Our target is a bacterial DUF2141 domain-containing protein: MKTIAPLFAFAWLALGAATASAATVQIVVANIKEAKGTIRMSLCPQDKFLGDDCPYSGTAPATVPQATVVIPNVAPGVYAVQGYQDVNDNHKVDRTLLGVPEEGVAFSRDPSYFFAPPDFKDAAFTVSPQGTRVTLRLRYF

We start from this antibody Fv, numbered sequentially along each chain: VH: QVQLQQSGAELVKPGASVKISCKASGYTITTHDMNWVKQRPGKGLEWIGQIDPYNGGTNYNGKFKGKATLTADKSSSTAYMQFSSLTSEDSAVYFCARSPQLVPNVFDYWGQGTTLTVSS VL: DIQMTQTTSSLSASLGDRVSISCRASQDISNNLNWYQQKPDGTVKLLIHYAHNLASGVPSRFSGSGFGTDYSLTITNLEQEDIATYFCQQILQLPFTFGAGTKLEIK

Folding the sequences together gives this model.
């Protein structure tokens, strides 16, 4: 006789919001055909993909056949890489009169696309808290 | 932060010329193409053409070739559209609109519009 | 030229509603389609590019769908600020052409 309820003191600790992690993303850009100008890469969340206001960017000198762009201080999450080889350093993707890029362009995971840029989901990858290394290839038209 | 500020409304007579300006701020004008768009009431939107302010290269809708002239002045960060031989059919609101680098046929920022009235 | 048709010229809906605005191209445009919002004061804003990519700063209650010749803009949880005219634009080939617009009013 006598029920004694066990006292379970579960201190749920709010796992402190992780202090903002700073991950390094290394972007290996392959298939560089000319050692001219600057490789310009951006790391874009979905809502910034294909725009010019991605929160992370980096550059490297163009070297043949590849160059590595290093982007420090990236919050872990889901991103796509987008970028181009800026052959004449004008900070612009040069195009023909028909709108065809005259400079190499690249997206992470080298998605197949025709007539339109790729969807975010086909270029997307996860940046881990430990950092991430991704390889992509310039496409020339 | 990116802003395109257009010149004010214009009232002109048939046969005149007009030059509409579009001043870019919040970015370097030479890094992005600039487009121009016509809007008549109830008629929707028409693309007029595009200019590359870096080298002055242009691409026109054939309907406006010979009618509109696109220029840019990188020292003042301003793009221009000049119309000649105006008629009442040129009465419209005209917009400048910027393109992003990787998707140049998308217009991500627009000016406020300039109303042009051509009346006799 | 590629013709863009928005068959609904205007529509009314209540706050909190879900609406869809249709746009049809005269030929397959392979997702080369943008959506723009024009507020009553005349200001224009990019909403969607390449059929289903949400533009920067646009609320997630906006979405684009479709393929081929048939495309839609969907707005959920309508807010007062969504009073505007909505235009589609094809960008597959020159000249780039727009639909005639769909005016949205909220009662």
């Amino acid at each position: 006789m006598k029920t004694i309820a066990p006292l379970f003191a579960f201190a749920w600790l709010a796992l402190g919001a992780a202090t903002a992690s700073a991950a390094t993303v290394q972007i290996v850009v392959a298939n560089i055909k000319e050692a001219k100008g600057t490789i310009r890469m951006s790391l874009c969340p979905q809502d910034k993909f294909l725009g010019d206001d991605c929160p992370y960017s980096g550059t490297a000198p163009a070297t043949v056949p590849q160059a590595t762009v290093v982007i420090p201080n990236v919050a872990p999450g889901v991103y796509a890489v987008q970028g181009y080889q800026d052959v004449n350093d004008n900070h612009k993707v040069d195009r023909t009169l028909l709108g065809v890029p005259e400079e190499g362009v690249a997206f992470s995971r080298d998605p197949s696309y025709f007539f339109a840029p790729p969807d975010f989901k086909d270029a997307a990858f996860t940046v881990s808290p430990q950092g991430t290394r991704v390889t992509l290839r310039l496409r020339y038209f | 932060q990116v802003q395109l500020q257009q010149s004010g409304a214009e009232l002109v007579k048939p046969g005149a010329s007009v030059k509409i300006s579009c001043k870019a701020s919040g970015y370097t004008i030479t890094t992005h193409d600039m487009n121009w768009v016509k809007q008549r009431p109830g008629k929707g939107l028409e693309w007029i053409g595009q200019i590359d302010p870096y080298n002055g290269g242009t691409n026109y809708n054939g309907k406006f070739k010979g009618k509109a002239t696109l220029t840019a002045d990188k020292s003042s960060s301003t793009a221009y559209m000049q119309f000649s031989s105006l008629t009442s059919e040129d009465s419209a609101v005209y917009f400048c609109a910027r393109s992003p680098q990787l998707v140049p046929n998308v217009f991500d920022y627009w000016g406020q519009g300039t109303t042009l009235t051509v009346s006799s | 030229d590629i013709q863009m048709t928005q068959t609904t010229s205007s529509l009314s809906a209540s706050l909190g509603d879900r609406v869809s605005i249709s746009c049809r191209a005269s030929q397959d445009i392979s997702n080369n389609l943008n959506w723009y919002q024009q507020k009553p004061d005349g200001t224009v804003k990019l909403l969607i590019h390449y059929a289903h990519n949400l533009a920067s700063g646009v609320p997630s209650r906006f979405s684009g769908s479709g393929f081929g010749t048939d495309y839609s803009l969907t707005i959920t949880n309508l807010e007062q600020e969504d009073i505007a005219t909505y235009f589609c634009q094809q960008i597959l080939q020159l000249p780039f052409t727009f639909g005639a617009g769909t005016k949205l009013e909220i009662k």

Every structure here is computed rather than measured, so take each effect on binding as a prediction.

We begin with heavy Q101I, in CDR-H3. The glutamine lies against target K92 and hydrogen-bonds to Y84 and the backbones of H91 and V93, while its own backbone bonds to D52 and R95. In this mutant, predicted binding is diminished. Isoleucine contacts target D52, Y84 and K92, but of those hydrogen bonds only the one to D52 survives. The site probably needs a polar tip, and the starting design remains our incumbent, the best so far.

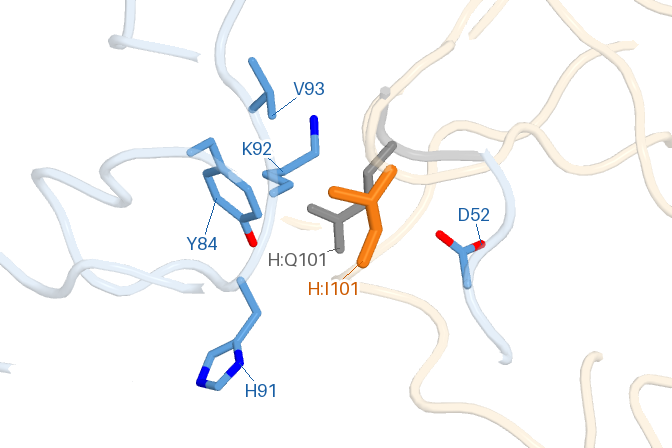
Heavy Q101I with target D52, Y84, H91, K92 and V93, showing the old side chain in gray, the new in orange and the target in blue. The close-ups each come from a single predicted structure, whose polar contacts are dashed; only those that persist from model to model count as bonds in the text.

Next we combine heavy Q101M, heavy L102R and light N53V. Beside that same glutamine, heavy L102 touches target Q82 and bonds to R95 through its backbone; light N53 only grazes F49, L50, D119 and F120. Given these mutations, predicted binding drops sharply. The model cannot place the antibody reliably. Losing the amide or putting a charge next door could be responsible, but we cannot separate the three.

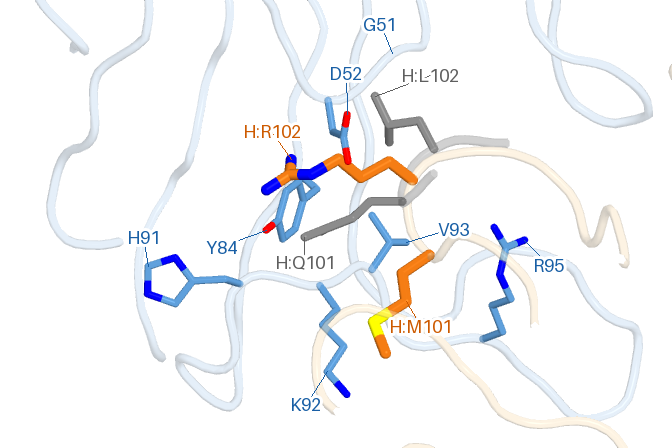
Heavy Q101M and L102R with target D52, Y84, H91, K92, V93 and R95.

Now take heavy D33I with light H52N. The aspartate, in CDR-H1, forms a salt bridge with target K92, and the histidine, in CDR-L2, just brushes D119. From what the model says, the pair likely enhances binding, and it becomes the incumbent. Isoleucine has no stable contact, and asparagine is as marginal as histidine was. Heavy Y54 now leans on target K92, while heavy Q101 loses its bond to Y84. These contacts don't explain the gain.

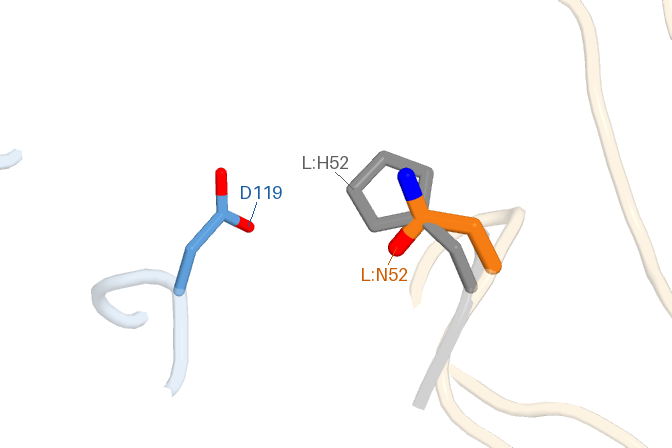
Light H52N with target D119.

Light S56K replaces a CDR-L2 serine that hydrogen-bonds to target K48. Mutant versus incumbent, the prediction comes out worse. Lysine gains a salt bridge to target D53, but rests against K48 without the hydrogen bond. Two neighboring positive charges may cost more than the bridge returns.

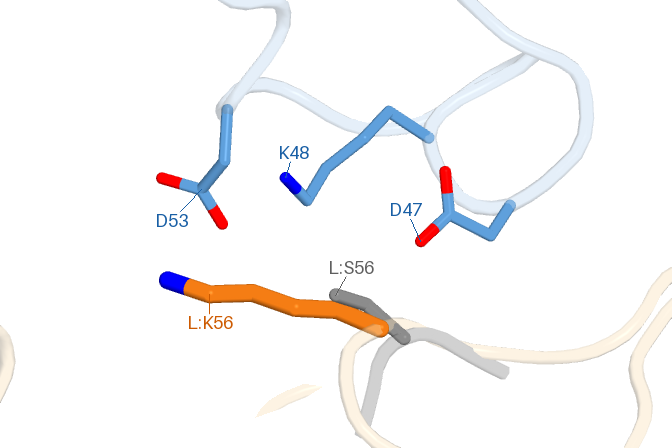
Light S56K with target D47, K48 and D53.

Consider heavy Q101W with light S30D. The glutamine still bonds to target D52, H91, V93 and R95, and the serine, in CDR-L1, sits against F115. Against the target, this form is predicted to perform far worse than the incumbent. No dependable complex emerges. Tryptophan may be too bulky, or aspartate poorly suited to an aromatic neighbor.

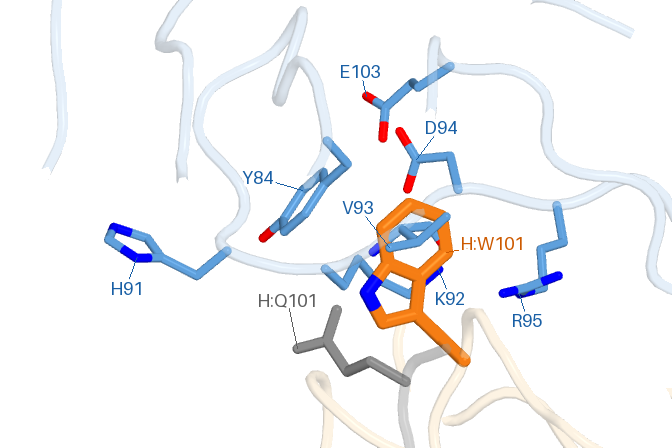
Heavy Q101W, laid onto the earlier design's pose, with target Y84, H91, K92, V93, D94 and R95.

Our next mutant carries heavy N59E, heavy L102F and light S56L. The original residues respectively bond to the backbone of target L97, touch Q82 and bond to K48. Here, predicted binding is greatly diminished. The docking is too uncertain to read. Glutamate cannot donate a hydrogen bond, phenylalanine adds bulk and leucine has no hydroxyl, so any could contribute.

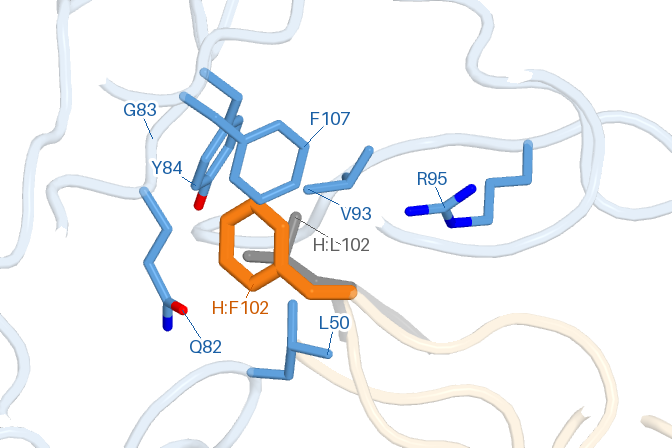
Heavy L102F with target L50, Q82, Y84, V93, R95 and F107.

We turn to heavy G57K, N59R and P100L. In CDR-H2, the glycine has no lasting contact and the asparagine bonds to the backbone of target L97; in CDR-H3, the proline skims L50 and D52. Given this trio, predicted binding rises, and we have a new incumbent. Lysine reaches target L97, arginine only grazes L97 through G99, and leucine settles against G51 and D52. Heavy L102 also has a backbone bond to target R95 again. Longer side chains plausibly fill unused space, though none can take the credit alone.

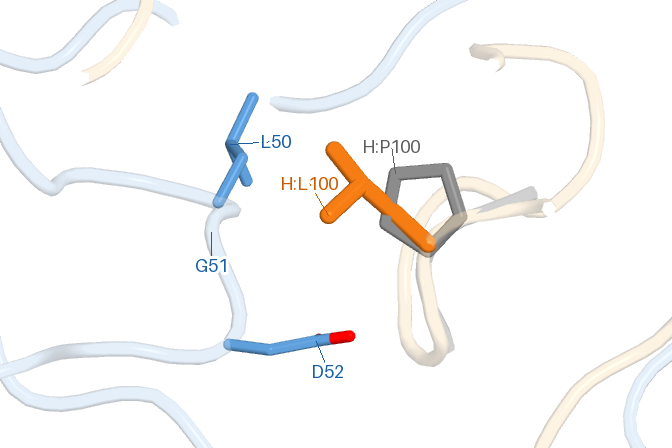
Heavy P100L with target L50, G51 and D52.

Heavy H32Q changes a CDR-H1 histidine that hydrogen-bonds to target D52. According to the model, it likely diminishes binding a great deal. Yet glutamine makes that bond too, and heavy R59 moves against target L97, so the contacts don't account for the loss. Perhaps the rigid ring helps hold the loop in shape.

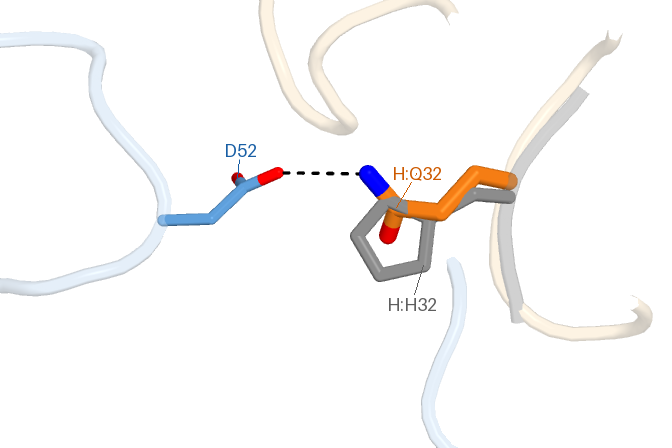
Heavy H32Q with target D52.

Now we take heavy Q101W alone, again replacing the glutamine that lies along target K92 and bonds to the H91 and V93 backbones. Set beside the incumbent, the prediction is far worse. The model finds no convincing arrangement, so tryptophan is enough by itself to do the damage. With the isoleucine and methionine mutants, this suggests a confined site that favors a slim, polar side chain.

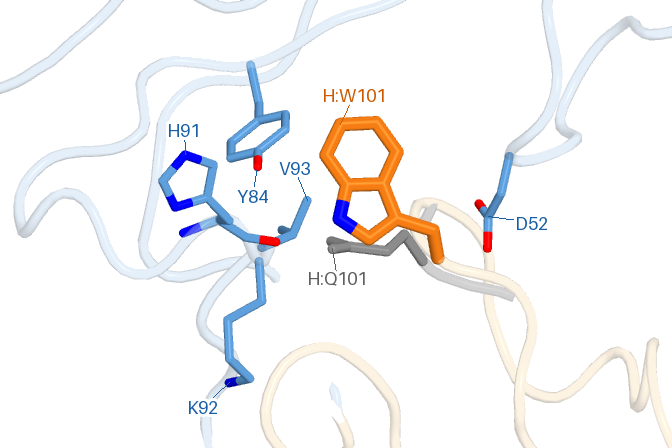
Heavy Q101W, laid onto the earlier design's pose, with target D52, Y84, H91, K92 and V93.

Light N32M, in CDR-L1, swaps out an asparagine bonded to the backbone of target F115. Against the target, the methionine form is expected to do worse than the incumbent. It lies against F115 and A116, but the hydrogen bond is gone. Nonpolar contact apparently does not make up for leaving that backbone without its partner.

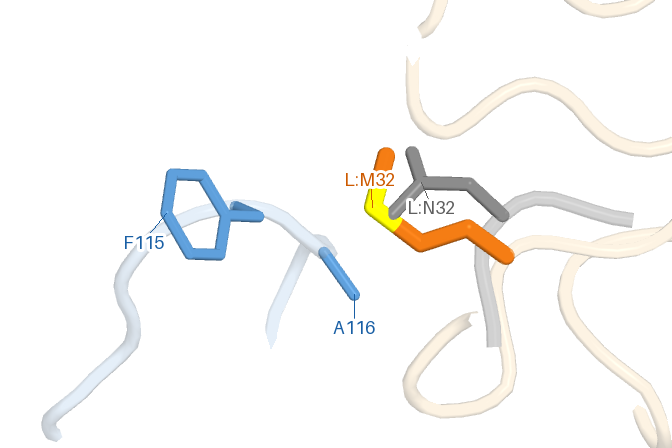
Light N32M with target F115 and A116.

Then come heavy P104V, light Y50L and light L54M. The proline rests on target R95, the tyrosine covers A116 and P117, and the leucine hardly reaches D47. For this mutant, predicted binding is severely weakened. No trustworthy binding geometry results. Proline may brace CDR-H3, and aromatic rings often stack well on prolines such as target P117, but we cannot tell which change matters.

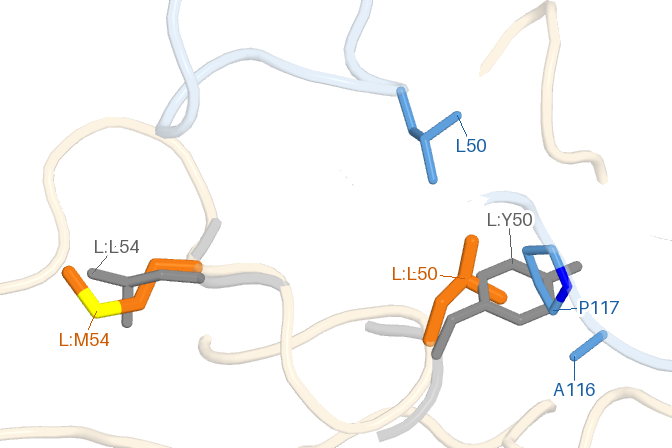
Light Y50L and L54M with target L50, A116 and P117.

Heavy T31N and R98I alter a threonine touching target H91 and an arginine salt-bridged to target D52. Given both, computed binding falls steeply. The antibody's placement is again uncertain. Isoleucine cannot pair with target D52, which also has the like-charged heavy D108 nearby; that is a plausible cause, though the threonine change may share it.

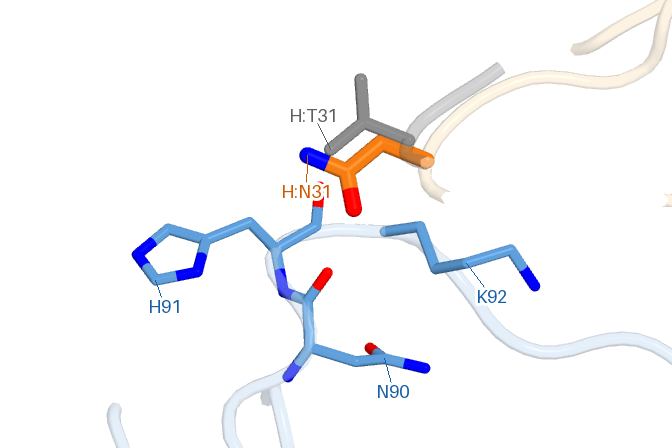
Heavy T31N, laid onto the earlier design's pose, with target N90, H91 and K92.

With heavy I33D, we put aspartate back where isoleucine has no regular partner. From what the model says, this likely strengthens binding, and it takes over as incumbent. The salt bridge to target K92 returns, heavy T30 bonds to K92 through its backbone, and heavy Y54 bonds to the N88 backbone, although heavy Q101 gives up some hydrogen bonding. Charge pairing probably drives the gain. So the earlier improvement may have come from light H52N, or the preference at heavy 33 may have shifted with the intervening mutations.

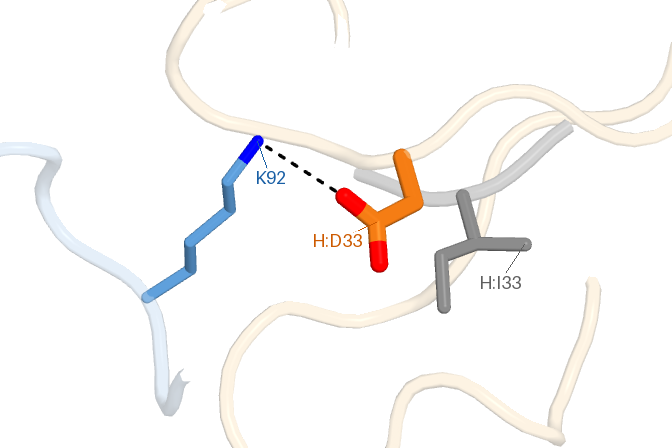
Heavy I33D with target K92.

Light N53R lengthens a CDR-L2 residue that only brushes target F49 and L50. Mutant against incumbent, the predicted result is worse. Arginine contacts target L50, bonds to the P117 and P118 backbones and forms a salt bridge with D119. Those additions don't explain the decline; immobilizing and desolvating a long, charged side chain may outweigh them.

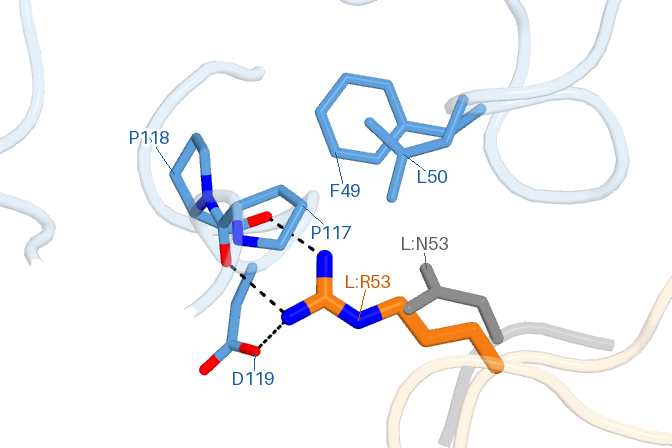
Light N53R with target F49, L50, P117, P118 and D119.

The best design overall therefore carries heavy G57K, N59R and P100L plus light H52N, with heavy D33 restored. It is predicted to bind far better than the start, through a confidently modeled interface: VH: QVQLQQSGAELVKPGASVKISCKASGYTITTHDMNWVKQRPGKGLEWIGQIDPYNGKTRYNGKFKGKATLTADKSSSTAYMQFSSLTSEDSAVYFCARSLQLVPNVFDYWGQGTTLTVSS VL: DIQMTQTTSSLSASLGDRVSISCRASQDISNNLNWYQQKPDGTVKLLIHYANNLASGVPSRFSGSGFGTDYSLTITNLEQEDIATYFCQQILQLPFTFGAGTKLEIK

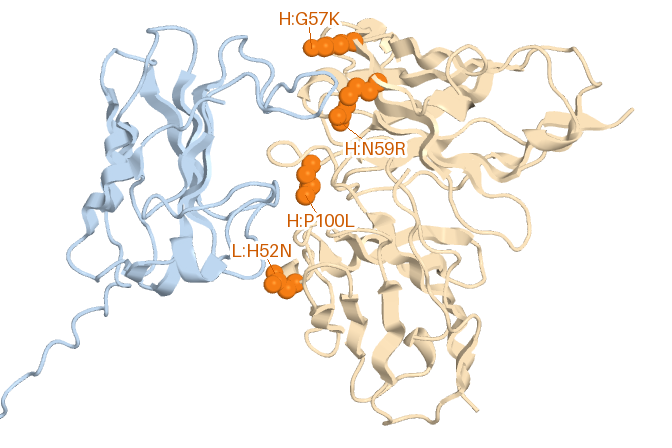
The final complex, with the target pale blue, the binder pale orange and the side chains that differ from the start as orange spheres.

So what does this target want? The predictions favor a heavy chain that grips two charged loop residues: target D52, through heavy H32 and R98, and target K92, through the acidic heavy D33 and D52. Between them, they favor glutamine at heavy 101, bonding to the target backbone. The best design surrounds it with nonpolar heavy L100, L102 and P104, and uses long, basic side chains at heavy 57 and 59, which end up meeting target E102 and L97 respectively. All five positions were tested only in combinations.

On the light chain, the predictions favor small hydrogen-bonding residues, N32 for the target F115 backbone and S56 for K48 and D53, with Y50 retained over A116 and P117. They argue against hydrophobic or bulky replacements at heavy 101, glutamine at heavy 32, methionine at light 32, and long positive side chains at light 53 or 56, even when these bring a new salt bridge.